# Nanobody swaps against alligator epidermal retinol dehydrogenase 2-like

Target, alligator epidermal retinol dehydrogenase 2-like (possibly one domain of it): MLKLNMVFSVLNEMRVANGTGRDIALNFAPLGATLVLWDIDEERNKETTYLARGNGAKEAYAYRCDCSNREGIYRMAAQVRQEVGDVTILVNDAAVASRKYFIDTQDLDIERTMDVNIMAHFWTCKDFLPAMIACNHGHLVSISSGAGLAGVSRMSDYAASKFAIVGLLETIAFELQATGNKGVKTTVVFLSVTKTQLSAGIKVM

Starting nanobody, numbered sequentially rather than by an antibody scheme: QVQLVETGGGLVQPGGSLRLSCTASGFTGTPLSMTWYRQAPGKQRELVAVIVIFIDISNYTDSVRGRFTISRDNTKNMVYLQMNSLKPEDTAVYYCNVFGSKSWGQGTQVTVSS

This is the structural model for those sequences.
Amino acid sequence: MLKLNMVFSVLNEMRVANGTGRDIALNFAPLGATLVLWDIDEERNKETTYLARGNGAKEAYAYRCDCSNREGIYRMAAQVRQEVGDVTILVNDAAVASRKYFIDTQDLDIERTMDVNIMAHFWTCKDFLPAMIACNHGHLVSISSGAGLAGVSRMSDYAASKFAIVGLLETIAFELQATGNKGVKTTVVFLSVTKTQLSAGIKVM
Amino acid sequence: QVQLVETGGGLVQPGGSLRLSCTASGFTGTPLSMTWYRQAPGKQRELVAVIVIFIDISNYTDSVRGRFTISRDNTKNMVYLQMNSLKPEDTAVYYCNVFGSKSWGQGTQVTVSS
């Protein structure tokens, strides 16, 4: 039986966000993995754990986490290690967006977008990657979008954050190769979301 | 609209092999995962195999582990189920699906009989 302890940084839906974190997590449930779900919305997160177990997950845990808070991320990561164990697959999906022309964007919204969409990736990777390297076993997955490949009107901070994801994961991939850690893999997913499904452009680093 | 087409079923003797194919269309890009199910007469549809494509990890229900292999063709958006050492209890209509699809294809009949 394959043992997978997976952490999902599940997005709390915001004005333009579409809740893709639940859908991504549910794609993993049939693997029989242990799923750890981070979401700021506790009730939605608990519902996702029921759906995940109903779809084949071995275990599913719900943790409330505000992904804009570095200290909160580190505290929650420590709790996951204590209660679940070593994480073998990290999926960073948390994202927020505001749809405004650049000149109309609010400073605090820009800061939150960067904190949630990209700084959280730094913190989760810094916290979970060392154990993956030590075991020479793991997979970092970061969720970008088409806005991480080309600019999108009214989404300046969002697009900037999604471009930054590629830079971060590409750099980590090169460093893993340079240090001989072939058991740790990296993937950037460029999600395309329609009303009926998720599909992706996938870049394996 | 997502469209699912299963092919490759047929009549085979116990111990034989078949290879099923699944084509999913109606979207741009690659689905995140693809799953095979089966349904025998009078029974509920059950999971057979799954592949989570973007991390390239697969798993199987216990009754087929070691006999069935799920695989994909990156260039054609196709997923396969190689079925070896077939047994009469594998007789069913086999379906593929992608997460989030609300419709099913017609399936492909597999019959294992002397």
């Amino acid at each position: 039986m394959l043992k997978l302890n997976m952490v999902f940084s599940v997005l709390n839906e915001m004005r333009v966000a579409n809740g893709t974190g639940r859908d991504i997590a549910l794609n993993f449930a049939p693997l029989g993995a242990t799923l750890v779900l981070w979401d700021i919305d506790e009730e939605r997160n608990k519902e996702t754990t029921y759906l995940a177990r109903g779809n084949g997950a071995k275990e599913a845990y719900a943790y409330r986490c505000d992904c804009s808070n570095r200290e909160g991320i580190y505290r929650m990561a420590a709790q996951v290690r204590q209660e679940v164990g070593d994480v073998t697959i990290l999926v960073n999906d948390a994202a927020v967006a505001s749809r405004k022309y650049f000149i109309d964007t609010q400073d605090l919204d820009i800061e939150r977008t960067m904190d949630v969409n990209i700084m959280a990736h730094f913190w989760t990777c810094k916290d979970f990657l060392p154990a993956m390297i030590a075991c020479n076993h793991g997979h970092l997955v970061s969720i970008s979008s088409g806005a991480g490949l080309a600019g999108v009107s009214r989404m300046s901070d969002y697009a900037a954050s999604k471009f930054a994801i590629v830079g971060l994961l590409e750099t980590i991939a090169f460093e893993l190769q340079a240090t001989g850690n072939k058991g740790v893999k990296t993937t950037v997913v460029f999600l395309s979301v329609t009303k009926t499904q998720l599909s992706a452009g996938i870049k394996v680093m | 609209q997502v469209q699912l087409v299963e092919t490759g079923g047929g009549l085979v003797q116990p111990g034989g092999s078949l290879r099923l194919s699944c084509t999913a269309s109606g979207f741009t890009g690659t689905p995140l995962s693809m799953t095979w199910y089966r349904q025998a007469p009078g029974k509920q549809r059950e999971l057979v195999a799954v592949i989570v494509i973007f991390i390239d990890i697969s798993n199987y229900t216990d009754s087929v582990r070691g006999r069935f292999t799920i695989s994909r063709d990156n260039t054609k958006n196709m997923v396969y189920l190689q079925m070896n050492s077939l047994k009469p209890e594998d007789t069913a209509v086999y379906y593929c699906n992608v997460f989030g699809s609300k419709s099913w294809g017609q399936g492909t009949q597999v019959t294992v009989s002397s």

Every structure and binding outcome here was computed, and none was measured.

## T30I/V52L

With T30I/V52L, the binder was predicted to hold the target less firmly than the starting design, which remained the incumbent. In CDR1, Ile30 kept threonine's backbone hydrogen bond with target Ala200 and its contact with Ile202. In CDR2, Val52 had rested against the target's helical Phe28 and Leu31, and the longer leucine also reached Asn27. Binder Leu32 and Ser33 lost their packing against that asparagine, so crowding may have been the cost.

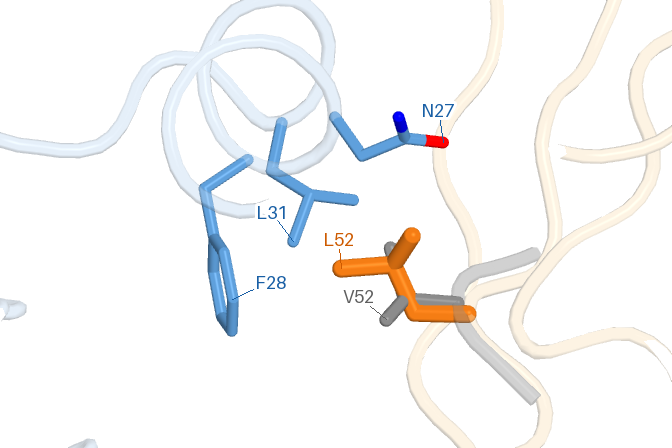
V52L beside target Asn27, Phe28 and Leu31, with the old side chain gray, the new one orange and target residues blue. These views use one predicted model apiece and draw its polar contacts as dashes; some don't hold up in repeat predictions, and the text doesn't count them.

## L32I/N59D

The L32I/N59D variant was expected to bind far more weakly than the incumbent and was dropped. Binder Leu32 had touched target Asn27, Leu191 and Leu198, while CDR2's Asn59 hydrogen-bonded to the backbone of target Leu31. The candidate could not be placed reliably, so its contacts are unknown. Isoleucine branches closer to the backbone, and aspartate trades a hydrogen-bond donor for a charge; either could have hurt.

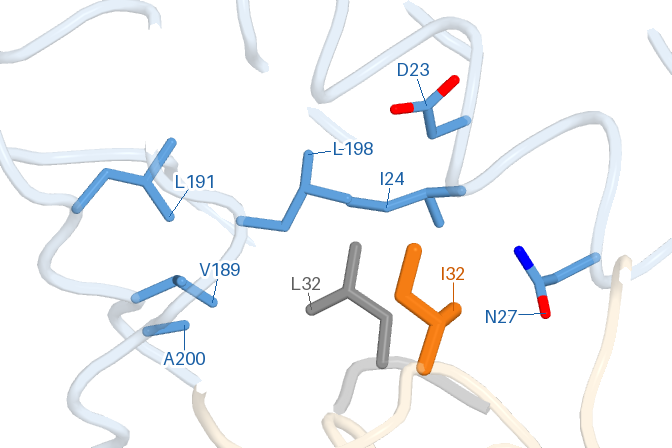
L32I with target Asn27, Leu191, Leu198 and their neighbours.

## I53L/F99Q

The binder with I53L/F99Q was modelled to bind about as avidly as the incumbent, which stayed. CDR2's Ile53 had only grazed target Ile202, and leucine found no lasting partner. In CDR3, Phe99 had lain across target Asp23, Leu26 and Asn27, and glutamine kept the latter two. This partly polar patch apparently did not need an aromatic ring.

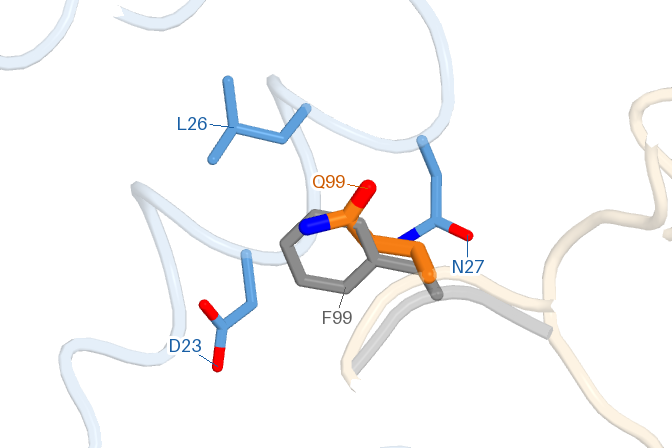
F99Q with target Asp23, Leu26 and Asn27.

## T30I/K102D

With T30I/K102D, the binder held the target more firmly in the prediction and became the incumbent. Binder Ile30 again preserved the backbone bond with target Ala200 and the contact with Ile202. CDR3 position 102 had no persistent partner as lysine or aspartate. The contacts did not explain the gain: a greasier neighbour for Ile202 and the charge reversal were both possible causes.

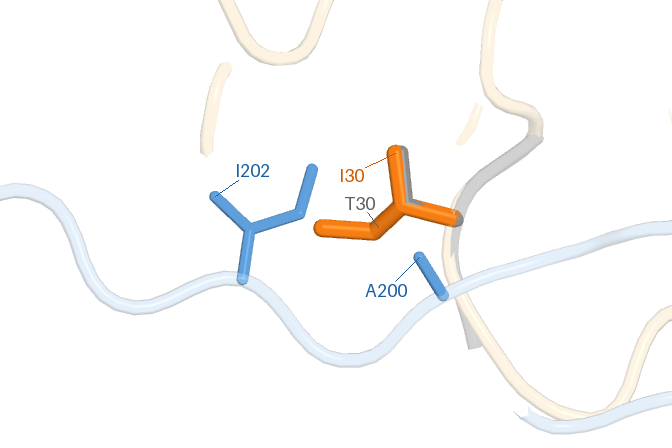
T30I with target Ala200 and Ile202.

## G29T/I57Y

The G29T/I57Y variant was predicted to bind more weakly than the incumbent and was set aside. CDR1 position 29 only brushed the target either way. CDR2's Ile57 had touched target Leu31, whereas tyrosine also reached Leu4 and Ile89 and hydrogen-bonded to His139. However, the binder shifted, losing Ile30's backbone bond with target Ala200 and the contacts of binder Val2 and Phe27 with target Gln197. Accommodating the ring, or giving up glycine's flexibility, may have displaced CDR1.

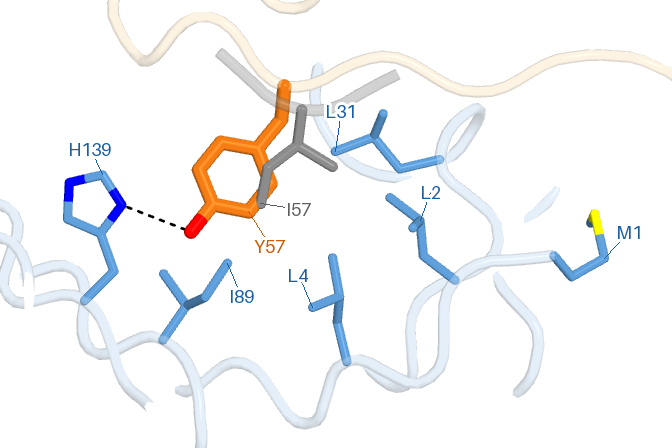
I57Y with target Leu4, Leu31, Ile89, His139 and nearby residues.

## I30R/S33Q

The binder with I30R/S33Q was expected to bind far less avidly, leaving the incumbent in place. Binder Arg30 retained the contacts with target Ala200 and Ile202, but brought a charge beside that hydrophobic side chain. CDR1's Ser33 had nestled against target Asn27 and hydrogen-bonded to it; glutamine bonded to its backbone instead and lost the close fit. Both replacements may have been too long for their sites.

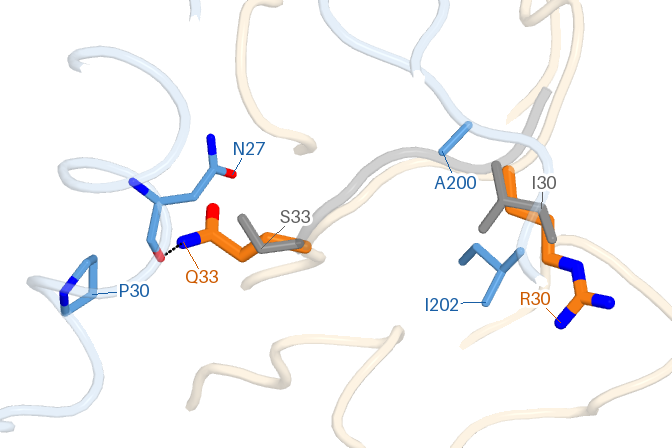
I30R and S33Q with target Asn27, Pro30, Ala200 and Ile202.

## L32R/S58T

With L32R/S58T, the computed hold on the target was much weaker, and the incumbent stayed. Binder Leu32 had bridged target Asn27, Leu191 and Leu198, but arginine merely skimmed Asn27. The binder moved, and its Val2 and Phe27 left target Gln197. CDR2 position 58 stayed at the fringe of target Leu31, so a charge in a largely hydrophobic site seemed the likelier problem.

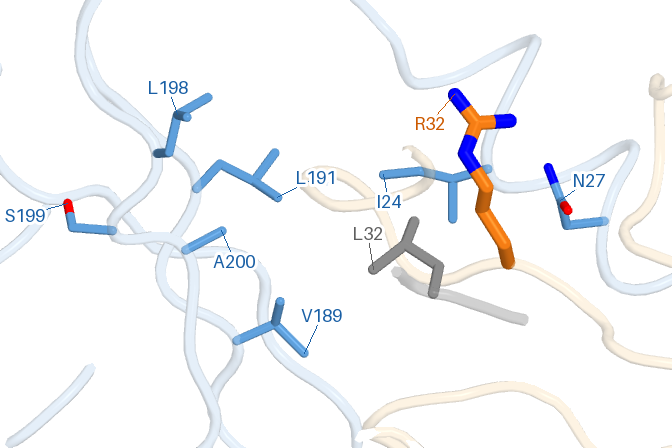
L32R with target Asn27, Leu191, Leu198 and surrounding residues.

## F99N/G100L

The F99N/G100L variant was predicted to bind more strongly and took over as the incumbent. Binder Asn99 gave up phenylalanine's contacts with target Asp23, Leu26 and Asn27 and hydrogen-bonded to the backbone of Leu198. Next door in CDR3, Gly100 had hardly met the target, whereas leucine settled against target Asn27, Pro30 and Asn55. Framework Leu47 also gained a contact with that proline. Covering this helical surface plausibly outweighed the contacts lost by binder Val2, Phe27 and Leu32.

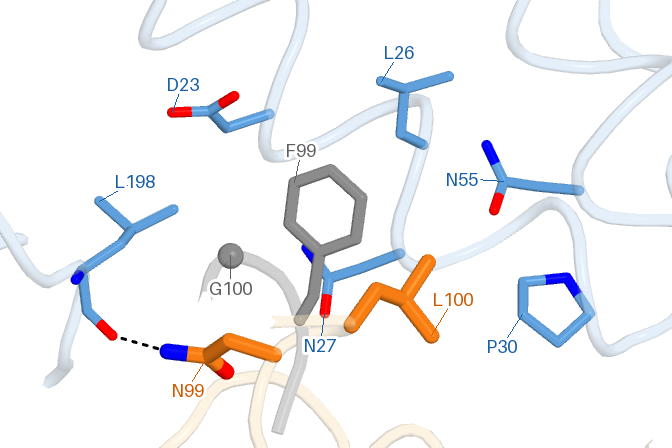
F99N and G100L with target Asp23, Leu26, Asn27, Pro30, Asn55 and Leu198.

## I30T/L100G

The binder with I30T/L100G was modelled to bind less avidly than the incumbent, so neither reversion was kept. Binder Thr30 made the same contacts as isoleucine. Gly100 lost leucine's contacts with target Pro30 and Asn55 and scarcely reached Asn27. The missing leucine was the more visible explanation, although position 30 could have contributed.

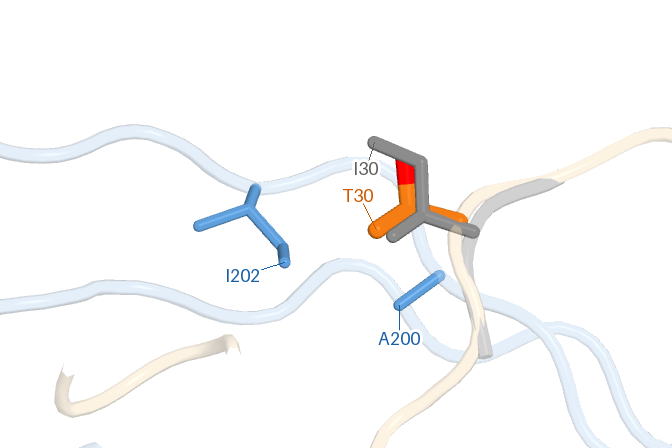
I30T with target Ala200 and Ile202.

## S58T/L100G

With S58T/L100G, the predicted grip was far looser, and the incumbent held. Binder Gly100 again vacated the patch around target Pro30, while Thr58, like serine, only grazed target Leu31. Losing twice with glycine supported a role for Leu100, but the contacts did not show why this drop was larger.

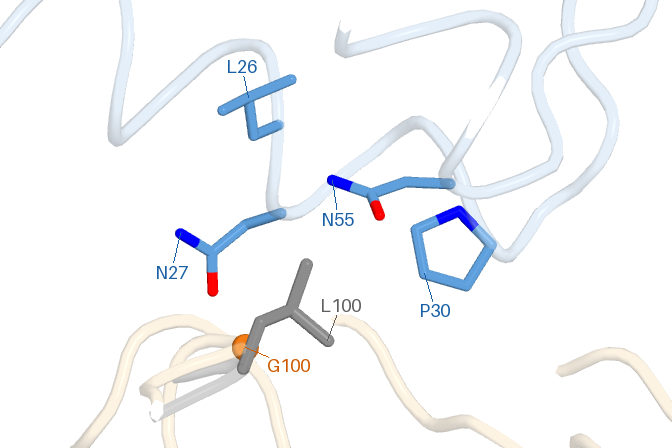
L100G with target Leu26, Asn27, Pro30 and Asn55.

## N99T/L100Y

The N99T/L100Y variant was expected to show much weaker binding than the incumbent and was discarded. Binder Thr99 hydrogen-bonded to target Asn27 instead of the Leu198 backbone. Tyr100 left leucine's site for target Asp23 and Leu26, bonding to the Asp23 backbone. The ring may have fitted poorly beside target Pro30, and the new hydrogen bonds apparently did not compensate.

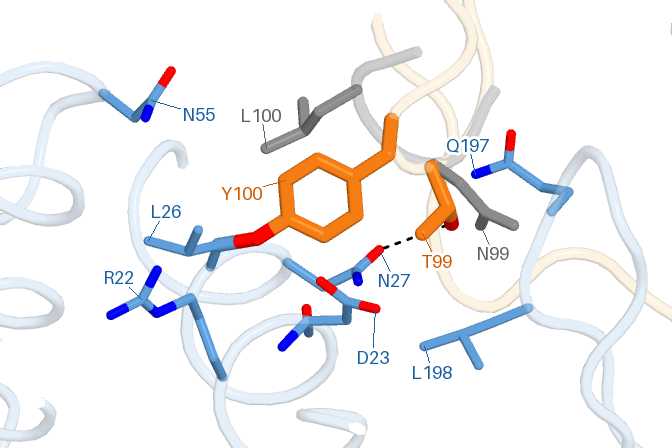
L100Y and N99T with target Asp23, Leu26, Asn27, Asn55, Leu198 and their neighbours.

## I30E/L100N

The binder with I30E/L100N was predicted to bind far less avidly, and the incumbent remained. Binder Glu30 lost hold of target Ala200 and Ile202. Asn100 replaced leucine's packing with hydrogen bonds to target Asn55 and the Leu26 backbone. The binder also shifted, breaking the bond from its Phe54 backbone to target Thr187. Polar groups give up water on binding, which may have made them poor substitutes for these hydrophobic side chains.

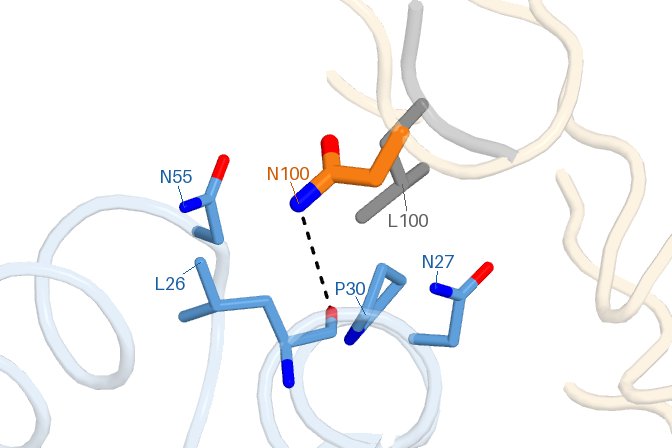
L100N with target Leu26, Asn27, Pro30 and Asn55.

## T28N/F54M

With T28N/F54M, the binder was computed to hold the target more firmly and became the incumbent. CDR1 position 28 stayed marginal, near target Gln197. CDR2's Met54 kept phenylalanine's contacts with target Phe28 and Val189 and the backbone bond to Thr187, while exchanging Val141 and Ile202 for Ile24.

Binder Ile30, Leu32 and Ile55 gained target Gly201, Asp23 and Ile89, respectively, although the hydrogen bonds from binder Ile30 and Asn99 disappeared. Flexible methionine may have seated better between the target's helix and strands, but it was never tested alone.

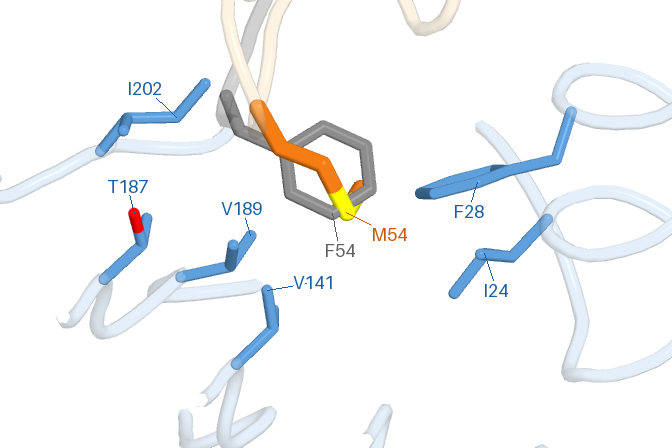
F54M with target Ile24, Phe28, Val141, Thr187, Val189 and Ile202.

## S33A/V52T

The S33A/V52T variant was predicted to bind far more weakly than the incumbent and was not kept. Binder Ala33 still touched target Asn27 but could not make serine's hydrogen bond. Thr52 kept valine's contacts while placing a hydroxyl against the hydrophobic target Phe28 and Leu31. Removing a useful hydroxyl and burying an unpaired one could each have been costly.

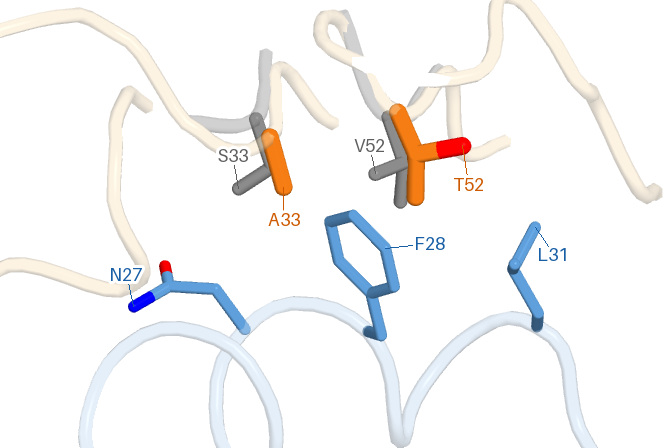
V52T and S33A with target Asn27, Phe28 and Leu31.

## I30T/M54F

The binder with I30T/M54F was expected to bind less avidly, so the incumbent stayed. Binder Ile30 had leaned on target Gly201 and Ile202, whereas threonine now made no stable contact. Phe54 regained target Val141 but lost Ile24. The result favored isoleucine and methionine as a pair without separating their contributions.

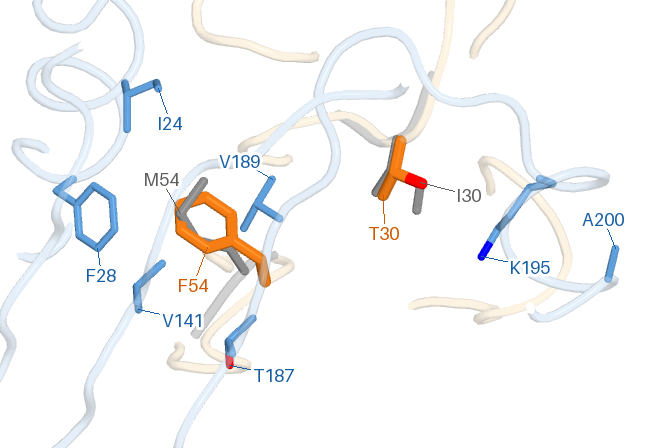
M54F and I30T with target Ile24, Phe28, Val141, Val189, Ala200 and nearby residues.

## V52L/N59S

With V52L/N59S, the modelled hold was far weaker, and the incumbent was unchanged. Binder Leu52 again extended beyond target Phe28 and Leu31 to Asn27. Ser59 still touched Leu31 but lost asparagine's hydrogen bonds to the target backbone at Pro30 and Leu31, presumably being too short. Binder Ile55 and Ile57 also lost target Ile89 and Leu4, suggesting a less snug CDR2.

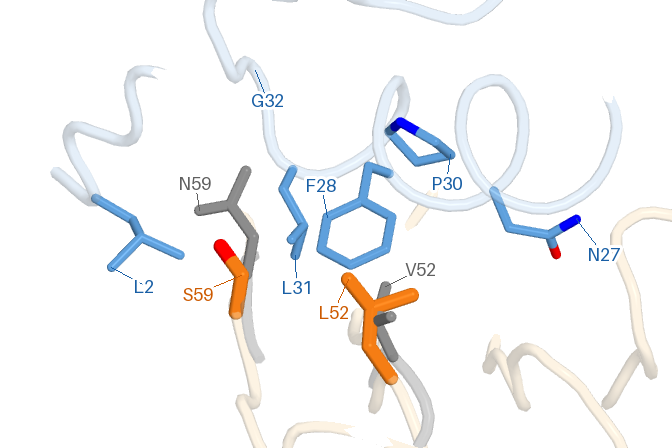
V52L and N59S with target Asn27, Phe28, Pro30, Leu31 and their neighbours.

## S33D/I55V

The S33D/I55V variant was computed to bind more weakly than the incumbent and was dropped. Binder Asp33 stayed against target Asn27 without serine's hydrogen bond. CDR2's Val55 kept target Phe28 and His139 but, a carbon shorter than isoleucine, no longer reached Ile89. These losses seemingly outweighed new contacts made by binder Ile30, Ile53 and Met54.

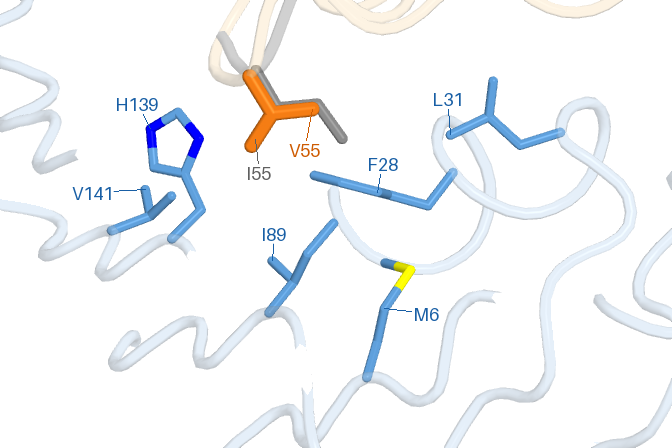
I55V with target Phe28, Ile89, His139 and surrounding residues.

## N28L/I57Y

The binder with N28L/I57Y was predicted to bind less avidly than the incumbent, which stayed. Binder Leu28 made a backbone hydrogen bond to target Ser199, where asparagine had only skirted the loop. Tyr57 kept isoleucine's contacts with target Leu4 and Leu31 and added Leu2. The contacts did not account for the loss, though tyrosine had now appeared here in two weaker candidates.

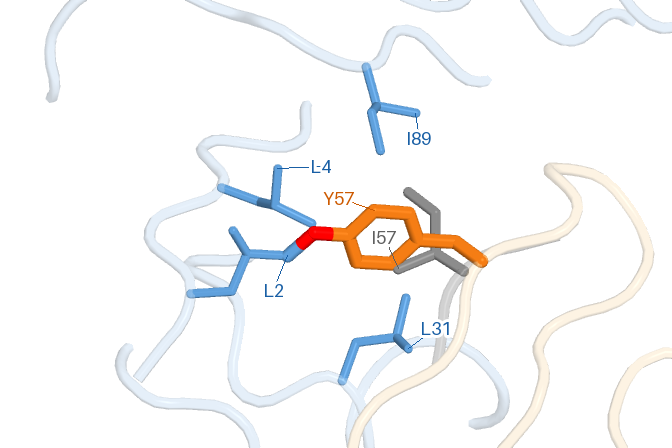
I57Y with target Leu2, Leu4, Leu31 and Ile89.

## What this target wants from a binder

The best design carried T28N/T30I/F54M/F99N/G100L/K102D. It was predicted to bind far better than the start, with a confidently modelled interface.

Final sequence: QVQLVETGGGLVQPGGSLRLSCTASGFNGIPLSMTWYRQAPGKQRELVAVIVIMIDISNYTDSVRGRFTISRDNTKNMVYLQMNSLKPEDTAVYYCNVNLSDSWGQGTQVTVSS

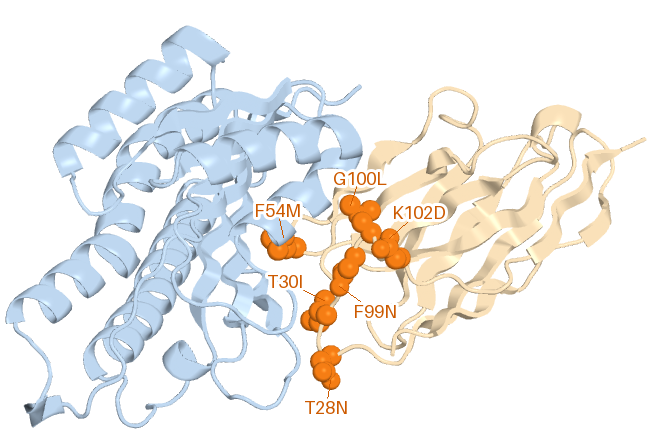
The final complex, with the target pale blue, the binder pale orange and the side chains that differ from the start as orange spheres.

The predictions favored aliphatic side chains along the target helix from Asp23 to Leu31 and on the adjoining strands. In CDR2, binder Val50 and Val52 covered target Pro30, Leu31 and Phe28 between them. Binder Met54 lay against target Ile24, Phe28 and Val189, Ile55 reached Ile89 and His139, and Ile57 met Leu4 and Leu31. Outside CDR2, the preferred residues were binder Ile30 beside target Ile202, Leu32 against target Asp23, Ile24 and Asn27, and Leu100 over target Asn27 and Pro30.

The favored polar side chains were binder Ser33, bonded to target Asn27, and Asn59, bonded to the target backbone at Pro30 and Leu31. Every candidate that replaced either fared worse. Binder positions 28, 99 and 102 had no steady contact in the final model, so their roles stayed uncertain.

The predictions argued against charges at binder positions 30 and 32, leucine or threonine at 52, tyrosine at 57, and glycine, tyrosine or asparagine at 100. Since every swap came paired, these preferences are inferences. Overall, they favored closely fitting hydrophobic side chains and intact polar anchors over extra bulk or extra hydrogen bonds.